Mutating a nanobody against a bacterial DnaA C-terminal domain-containing protein

Target sequence: MPDHIHKEIPQQRSLGKSVEPEKVLEKAAGILNCDLDDIRHLRRISRSTKDDRDLLVYLIWKTCMLPNKGTGRLFGMTYSAVSHILSSMRTRMQKEYDLRAKYKHIYSLCKM

Starting nanobody: QVQLQESGGGLVQPGGSLRLSCTASESISNFLTMGWYRQISGKERELVARIFRPASVIDYSDSVKGRFTITRDNTKNTVYLQMNSLKRGDTAVYYCNAVYERSDRVRSIWGQGTQVTVSS

Predicted starting complex, target first:
């Protein structure tokens, strides 16, 4: 977390800067109709639920500037599971236009 | 409280078409998403199609892509699902969903569902 900053930052109104990561996750999950308890606890999840989960993981990591461990705590998953998801999502974001468009749209809807 | 009313379900032969409608009790122009989910008997509810604000972003499940089209008419507070090339596997109860923000909270509401049956 070297943005330093930590601490005392002036009033920013960028996505996630004025709110906690849990609030961003709650809003984004609500927009996608994702049940976070299902994501955290189900042994089997559908492909569409898996896609939404991976998008949420990517969103939280990228916009809330959380390290992989912190992101893992929010989703009830290990550091290595988060790392795998992020590696896959970075590749997909480069190659899949529809996924990039969806991400940018969810991001814009979460702006506070 | 926002209410959603679905219509347009019914019985159709494989290869046929149906158009579902979902009308909201208030303006939908500021809703975050509207869309359609379905519940196939014995399975969990799954996304079919949803349209975001702005309406240029649409999310289709892989199983319906190319066959189903979602559209949004803000002047009628209605979203439509045009379902073409229907297959027996499309048999389900179809639910309209809307997600909106009110009093700084995201709310998700559901219609009562409309049955679509694809049967030869």
């Amino acid at each position: 977390m070297p943005d330093h900053i930590h601490k005392e930052i002036p009033q920013q109104r960028s996505l996630g800067k004025s709110v906690e990561p849990e609030k961003v996750l709650e809003k984004a999950a609500g927009i996608l109709n994702c049940d976070l308890d299902d994501i955290r606890h189900l042994r089997r999840i559908s492909r569409s639920t898996k896609d939404d989960r991976d998008l949420l993981v990517y969103l939280i990591w990228k916009t809330c500037m959380l390290p992989n461990k912190g992101t893992g705590r929010l989703f009830g998953m290990t550091y290595s599971a988060v790392s795998h998801i992020l590696s896959s999502m970075r590749t997909r974001m480069q190659k899949e236009y529809d996924l990039r468009a969806k991400y940018k749209h969810i991001y814009s809807l979460c702006k506070m | 409280q926002v209410q959603l009313q679905e219509s347009g379900g019914g019985l159709v032969q494989p290869g046929g078409s149906l158009r579902l409608s979902c009308t909201a009790s208030e303006s939908i122009s500021n809703f975050l998403t509207m869309g359609w989910y379905r519940q196939i008997s014995g399975k969990e509810r799954e996304l079919v199609a949803r349209i975001f604000r702005p309406a240029s972003v649409i999310d289709y499940s892989d199983s319906v892509k190319g066959r189903f089209t979602i559209t949004r008419d803000n002047t009628k507070n209605t979203v439509y699902l045009q379902m073409n090339s229907l297959k027996r596997g499309d048999t389900a109860v179809y639910y309209c969903n809307a997600v909106y923000e009110r009093s700084d909270r995201v709310r998700s509401i559901w219609g009562q569902g409309t049955q679509v049956t694809v049967s030869s």

The site on this chromosomal replication initiator DnaA C-terminal domain-containing protein is mostly helical. It includes target Lys27, Gly30, Ile31, Leu32, Ser48, Asp52, Lys102, His105 and Leu109, along with Asn33 in a loop.

All structures here are computed, and each outcome reflects how a model rates the interface, with nothing measured. Numbering runs sequentially along each chain, without an antibody scheme. Every mutation is made in the nanobody and compared with the baseline, the best design so far.

1. What does Arg53Gln do in CDR2? Result: It is predicted to leave binding about the same, so the baseline stays. Both residues hydrogen-bond to target His105 through their own backbone, which probably makes the arginine side chain dispensable. Nearby contacts shift with no net benefit.

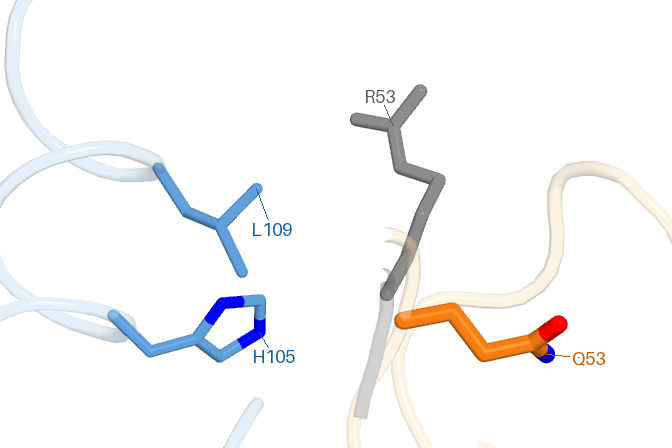
Arg53Gln beside target His105 and Leu109, with the old side chain gray, the new one orange and target residues blue. These views use one predicted model apiece and draw its polar contacts as dashes; the description keeps to bonds found in a majority of the models.

2. How does Glu101His in CDR3 fare? Result: This mutant is predicted to diminish binding and is set aside. Glu101 forms a salt bridge with target Lys27, whereas histidine only grazes target Lys27 and Met112. Losing the negative partner for that lysine is the likely cost.

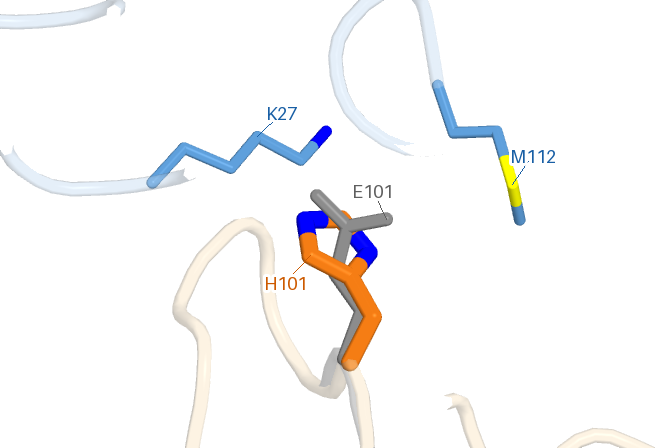
Glu101His with target Lys27 and Met112.

3. What follows from Phe52Val in CDR2? Result: It is predicted to diminish binding sharply and is dropped. Phe52 rests against target Ile31, Leu32, His105 and Ile106, bridging two stretches of the chain. With valine, the model cannot place the nanobody reliably, suggesting that a small hydrophobic group cannot fill in for the ring.

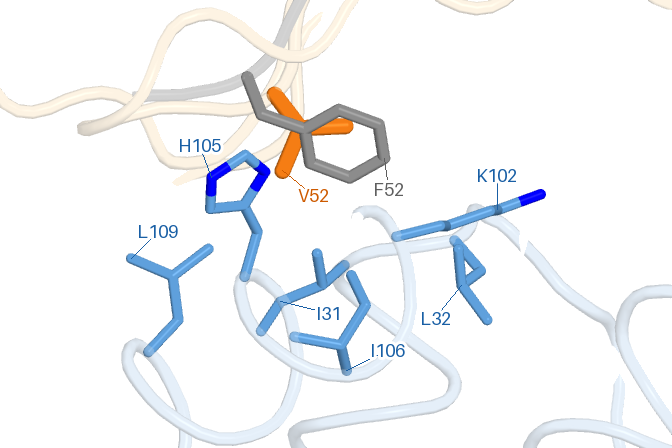
Phe52Val with target Ile31, Leu32, Lys102, His105, Ile106 and Leu109.

4. Does Val99Thr in CDR3 change anything? Result: Predicted binding holds steady, and valine stays. Val99 only brushes target Gly30, Ile31 and Asn33. Threonine hydrogen-bonds to the backbone of target Ile31 and sits against target Asn33. The new bond may merely repay the cost of taking a hydroxyl out of water.

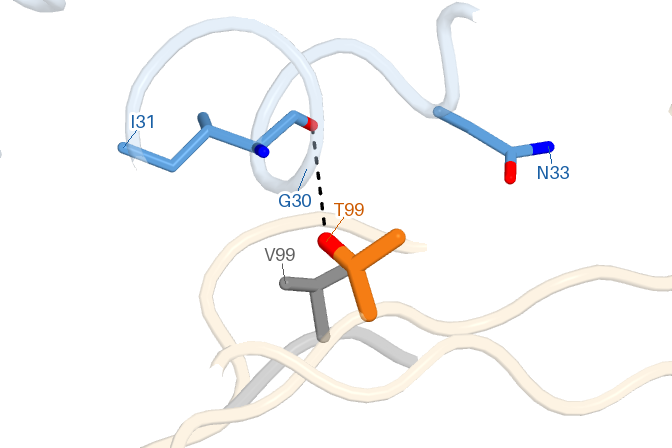
Val99Thr with target Gly30, Ile31 and Asn33.

5. What about Ser29Ala in CDR1? Result: No real change in binding is predicted, and the mutation is not kept. Neither residue makes lasting contact with the target, so the hydroxyl seems to have no job at the interface.

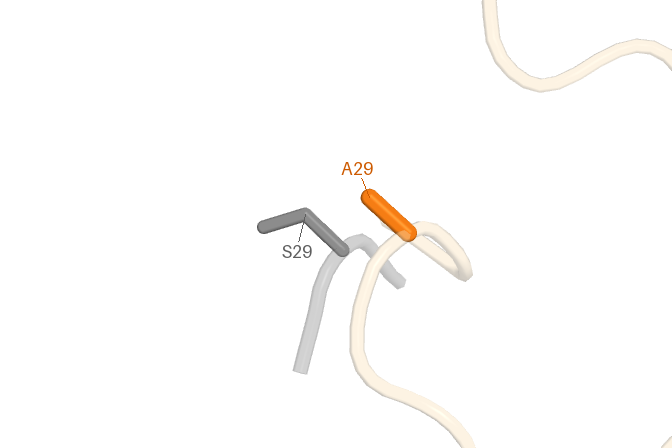
Ser29Ala, with no target residue close enough to draw.

6. How does Leu32Tyr in CDR1 perform? Result: It is predicted to boost binding and becomes the baseline. The nanobody's leucine contacts target Ile31, while tyrosine reaches both Ile31 and Leu109. Its broad ring plausibly covers more of this hydrophobic patch. Neighbours adjust too: nanobody Val99 settles against target Ile31, while Phe52 leaves that residue and gains target Lys102, and Arg53 loses its backbone bond to target His105.

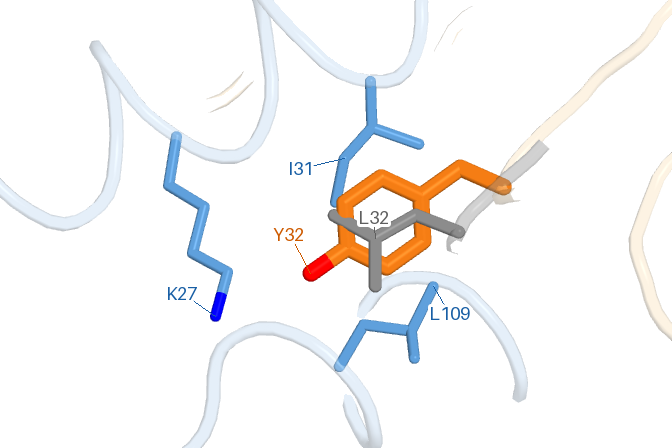
Leu32Tyr with target Lys27, Ile31 and Leu109.

7. What happens with Arg50Tyr in CDR2? Result: The mutant is predicted to diminish binding greatly, so arginine remains. Arg50 makes a salt bridge with target Asp52 and a hydrogen bond to the backbone of target Leu32, despite lying near the positive target Lys102. Tyrosine yields no dependable binding geometry, probably because a neutral, rigid ring cannot reproduce that pairing.

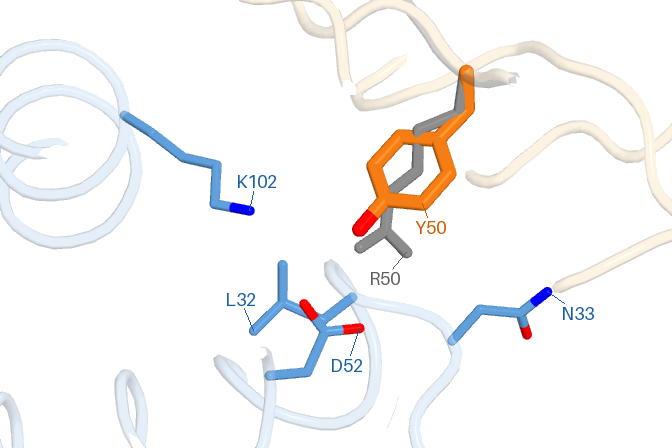
Arg50Tyr laid onto the earlier design's pose, with target Leu32, Asn33, Asp52 and Lys102.

8. What is the effect of Tyr32Lys in CDR1? Result: It is predicted to diminish binding severely, and tyrosine stays. Lysine still touches target Leu109 but loses target Ile31, as does nanobody Val99. A flexible, charged side chain seems a poor cover for hydrophobic surface, and nearby target Lys27 may repel it.

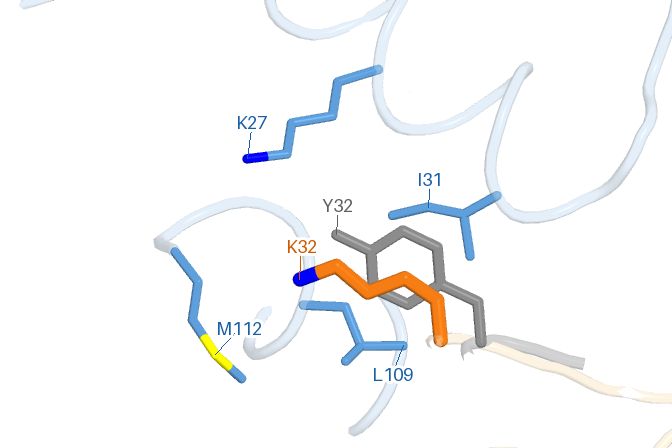
Tyr32Lys with target Lys27, Ile31, Leu109 and Met112.

9. Where does Glu101Val in CDR3 lead? Result: This mutation is predicted to diminish binding and is discarded. The salt bridge to target Lys27 disappears, and valine finds no steady contact in its place. Together with the histidine mutant, this points to the negative charge as the useful feature.

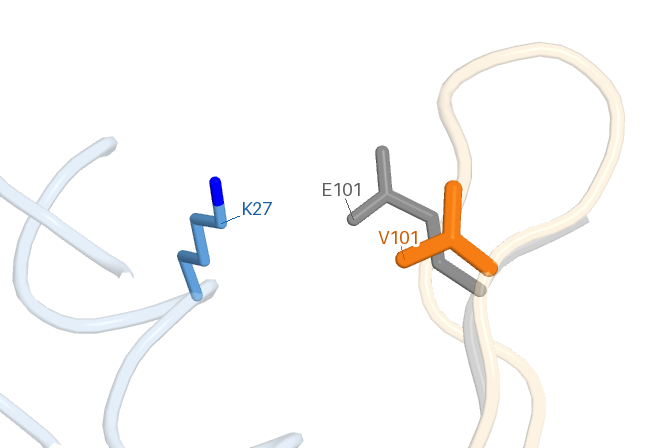
Glu101Val with target Lys27.

10. What does Val57Ile do in CDR2? Result: The mutant is predicted to boost binding and takes over as the baseline, carrying Tyr32 with it. Valine lies against target Ala101 and Lys102, and isoleucine against Lys102 and His105. The extra carbon may fit more snugly between the lysine's hydrocarbon stem and the histidine ring, although nanobody Phe52 loses touch with target Ile106.

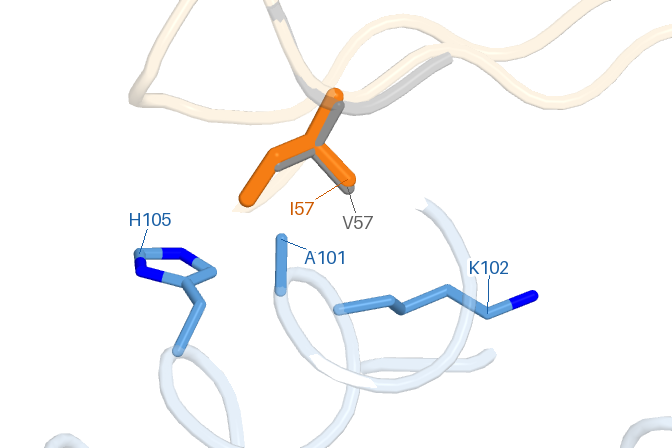
Val57Ile with target Ala101, Lys102 and His105.

11. How does Pro54Asp in CDR2 compare? Result: Binding is predicted to be much the same, and proline is retained. Both residues lean on target His105, and aspartate adds a hydrogen bond to it through its own backbone. Why this brings no gain is unclear from the contacts.

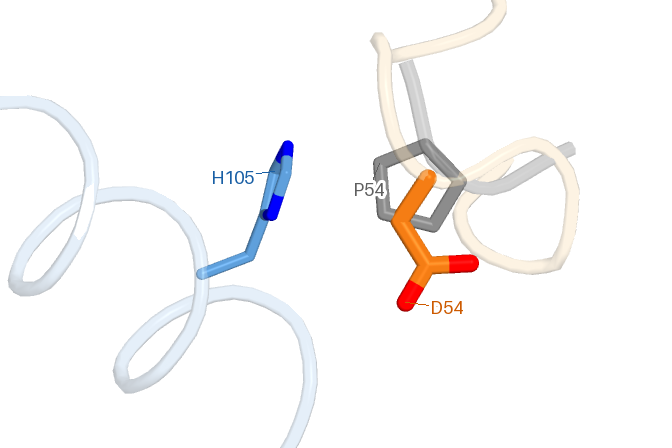
Pro54Asp with target His105.

12. What comes of Arg50Ser in CDR2? Result: It is predicted to diminish binding drastically and is rejected. Serine makes neither the salt bridge to target Asp52 nor the bond to the target Leu32 backbone, and nanobody Phe52 also slips off target Leu32. Since both a small and a bulky neutral residue fare badly, positive charge with a long reach appears to matter.

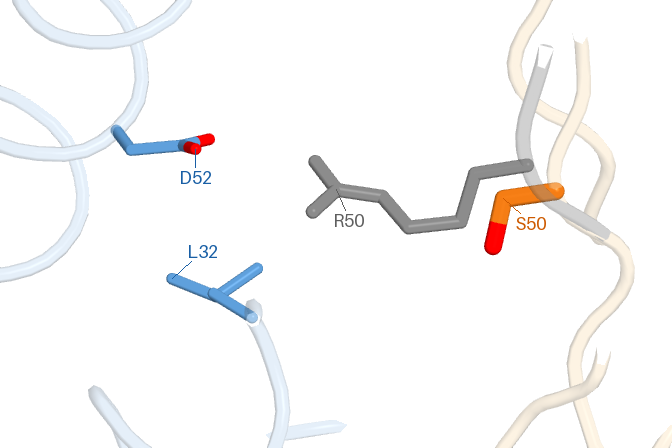
Arg50Ser with target Leu32 and Asp52.

13. Does Phe31Met in CDR1 make a difference? Result: Predicted binding is essentially unchanged, as is the baseline. Although next to nanobody Tyr32, neither residue holds a contact with the target, which probably explains why the ring can be spared.

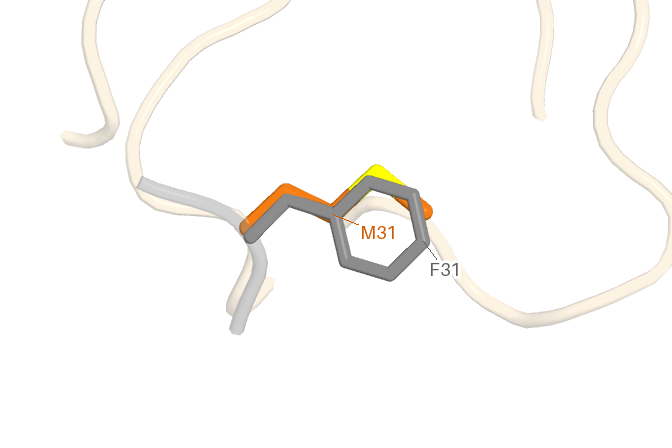
Phe31Met, with no target residue near enough to show.

14. And Ser103Gly in CDR3? Result: It is predicted to be neutral for binding and is not carried forward. Serine and glycine both lack a stable target contact, and any added loop flexibility has no evident effect.

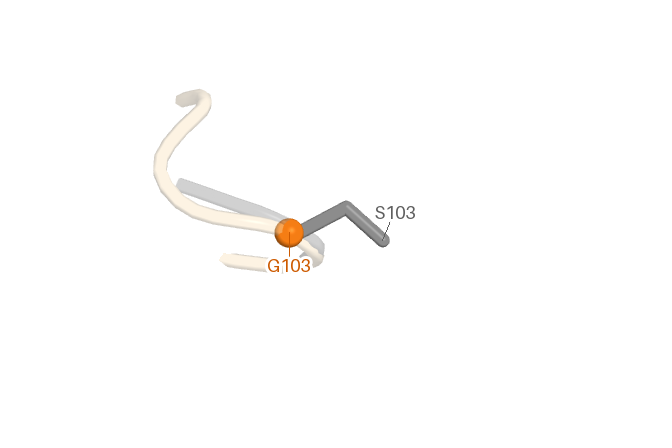
Ser103Gly, with no target residue within drawing range.

15. How does the interface respond to Phe52Asn in CDR2? Result: This mutant is predicted to diminish binding heavily, so phenylalanine stays. In the baseline, the ring touches target Leu32, Lys102 and His105. With asparagine, the nanobody adopts a different pose, and the new residue meets target Met65. As with valine, a smaller side chain seems unable to anchor the original arrangement.

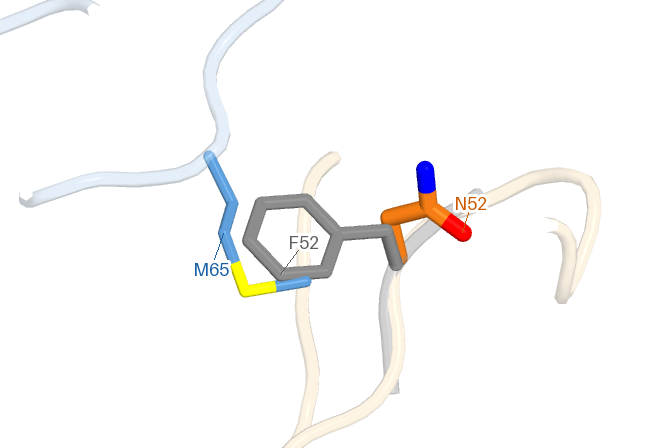
Phe52Asn with target Met65, the old binder laid onto the new pose.

16. What does Tyr32Val do in CDR1? Result: It is predicted to diminish binding and is passed over. Valine still contacts target Ile31 and Leu109, but presumably covers less of them than the ring does. Nanobody Phe52 also loses target Leu32, and Val99 loses target Asn33. Touching the same residues need not mean fitting them equally well.

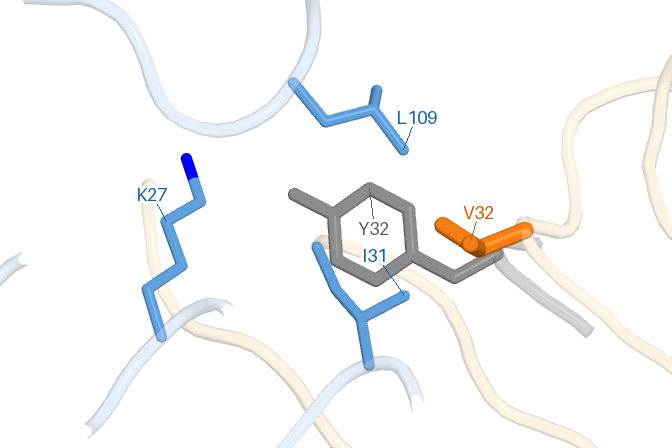
Tyr32Val with target Lys27, Ile31 and Leu109.

17. How does Ile57His in CDR2 turn out? Result: The mutation is predicted to diminish binding steeply, and isoleucine remains. Histidine keeps the contacts with target Lys102 and His105 and adds Ala101, so its partners alone do not explain the drop. A polar, flat ring may suit this spot less than a branched hydrocarbon. It also appears to disturb other residues, as nanobody Phe52 trades target Lys102 for Ile31 and Val99 loses target Ile31.

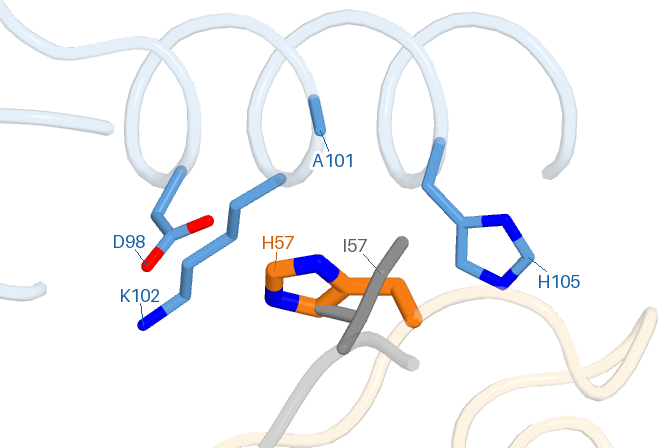
Ile57His with target Asp98, Ala101, Lys102 and His105.

18. What is the outcome of Arg50Lys in CDR2? Result: Binding is predicted to stay level, so the baseline keeps arginine. Lysine preserves both the salt bridge to target Asp52 and the hydrogen bond to the target Leu32 backbone. Set beside tyrosine and serine, it supports the idea that either long, positive side chain can serve.

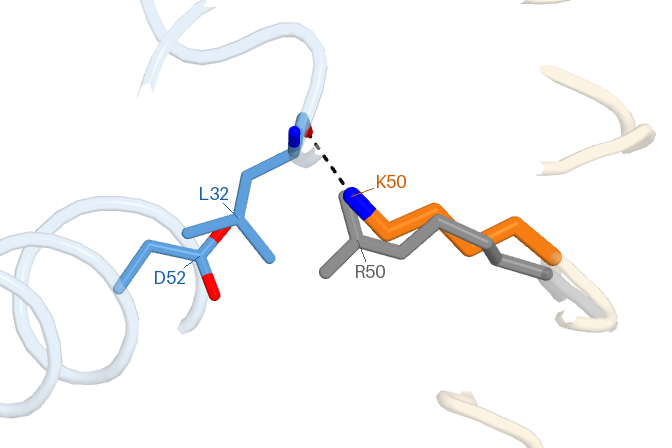
Arg50Lys with target Leu32 and Asp52.

19. What happens with Tyr32Ala in CDR1? Result: It is predicted to diminish binding and is not adopted. Where tyrosine sits firmly on target Ile31 and Leu109, alanine only skims them and target His105, probably leaving the patch exposed. Both alanine and valine cost less than lysine, suggesting that a positive charge here is worse than missing bulk.

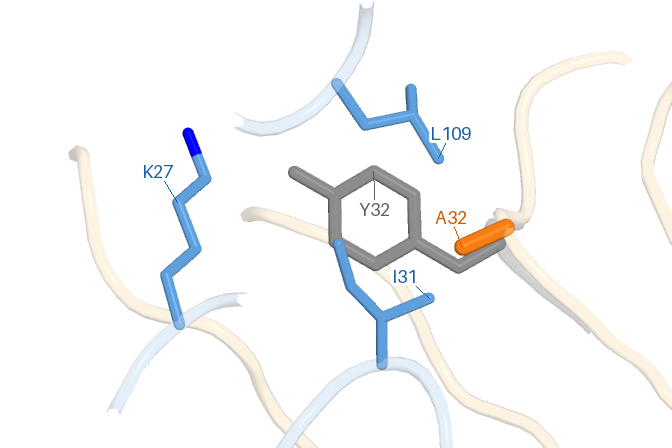
Tyr32Ala with target Lys27, Ile31 and Leu109.

The best design overall is Leu32Tyr/Val57Ile. It is predicted to bind far better than the starting nanobody, and its interface is modelled with confidence.

Final nanobody: QVQLQESGGGLVQPGGSLRLSCTASESISNFYTMGWYRQISGKERELVARIFRPASIIDYSDSVKGRFTITRDNTKNTVYLQMNSLKRGDTAVYYCNAVYERSDRVRSIWGQGTQVTVSS

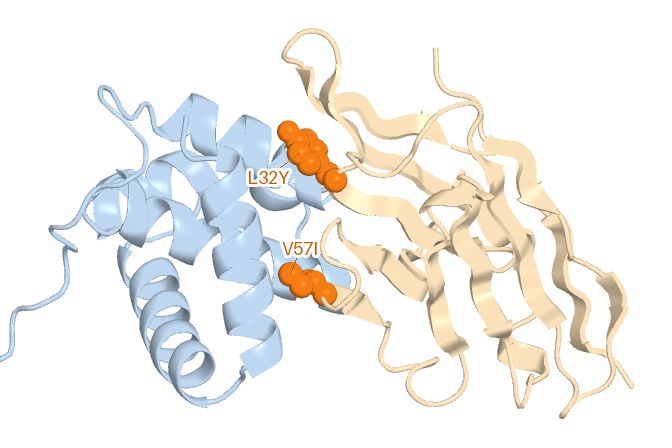
The final complex, with the target pale blue, the binder pale orange and the side chains that differ from the start as orange spheres.

What does this target want from a binder? The predictions favor shaped hydrophobic contacts at three nanobody positions: a large aromatic at 32 over target Ile31 and Leu109, phenylalanine at 52 against target Leu32, Lys102 and His105, and isoleucine at 57 beside target Lys102 and His105. They also favor two charge pairs, with arginine or lysine at 50 facing target Asp52 and glutamate at 101 facing target Lys27.

In the final model, nanobody Tyr37, Asn97 and Ser108 hydrogen-bond to target Asn33, and Asp59 pairs with target Lys102, though no mutant tests these contacts. Nanobody positions 29, 31, 53, 54, 99 and 103 each tolerate the one substitution tried. The predictions argue against shrinking nanobody residue 32 or 52, placing lysine at 32 or histidine at 57, and removing the charge at 50 or 101.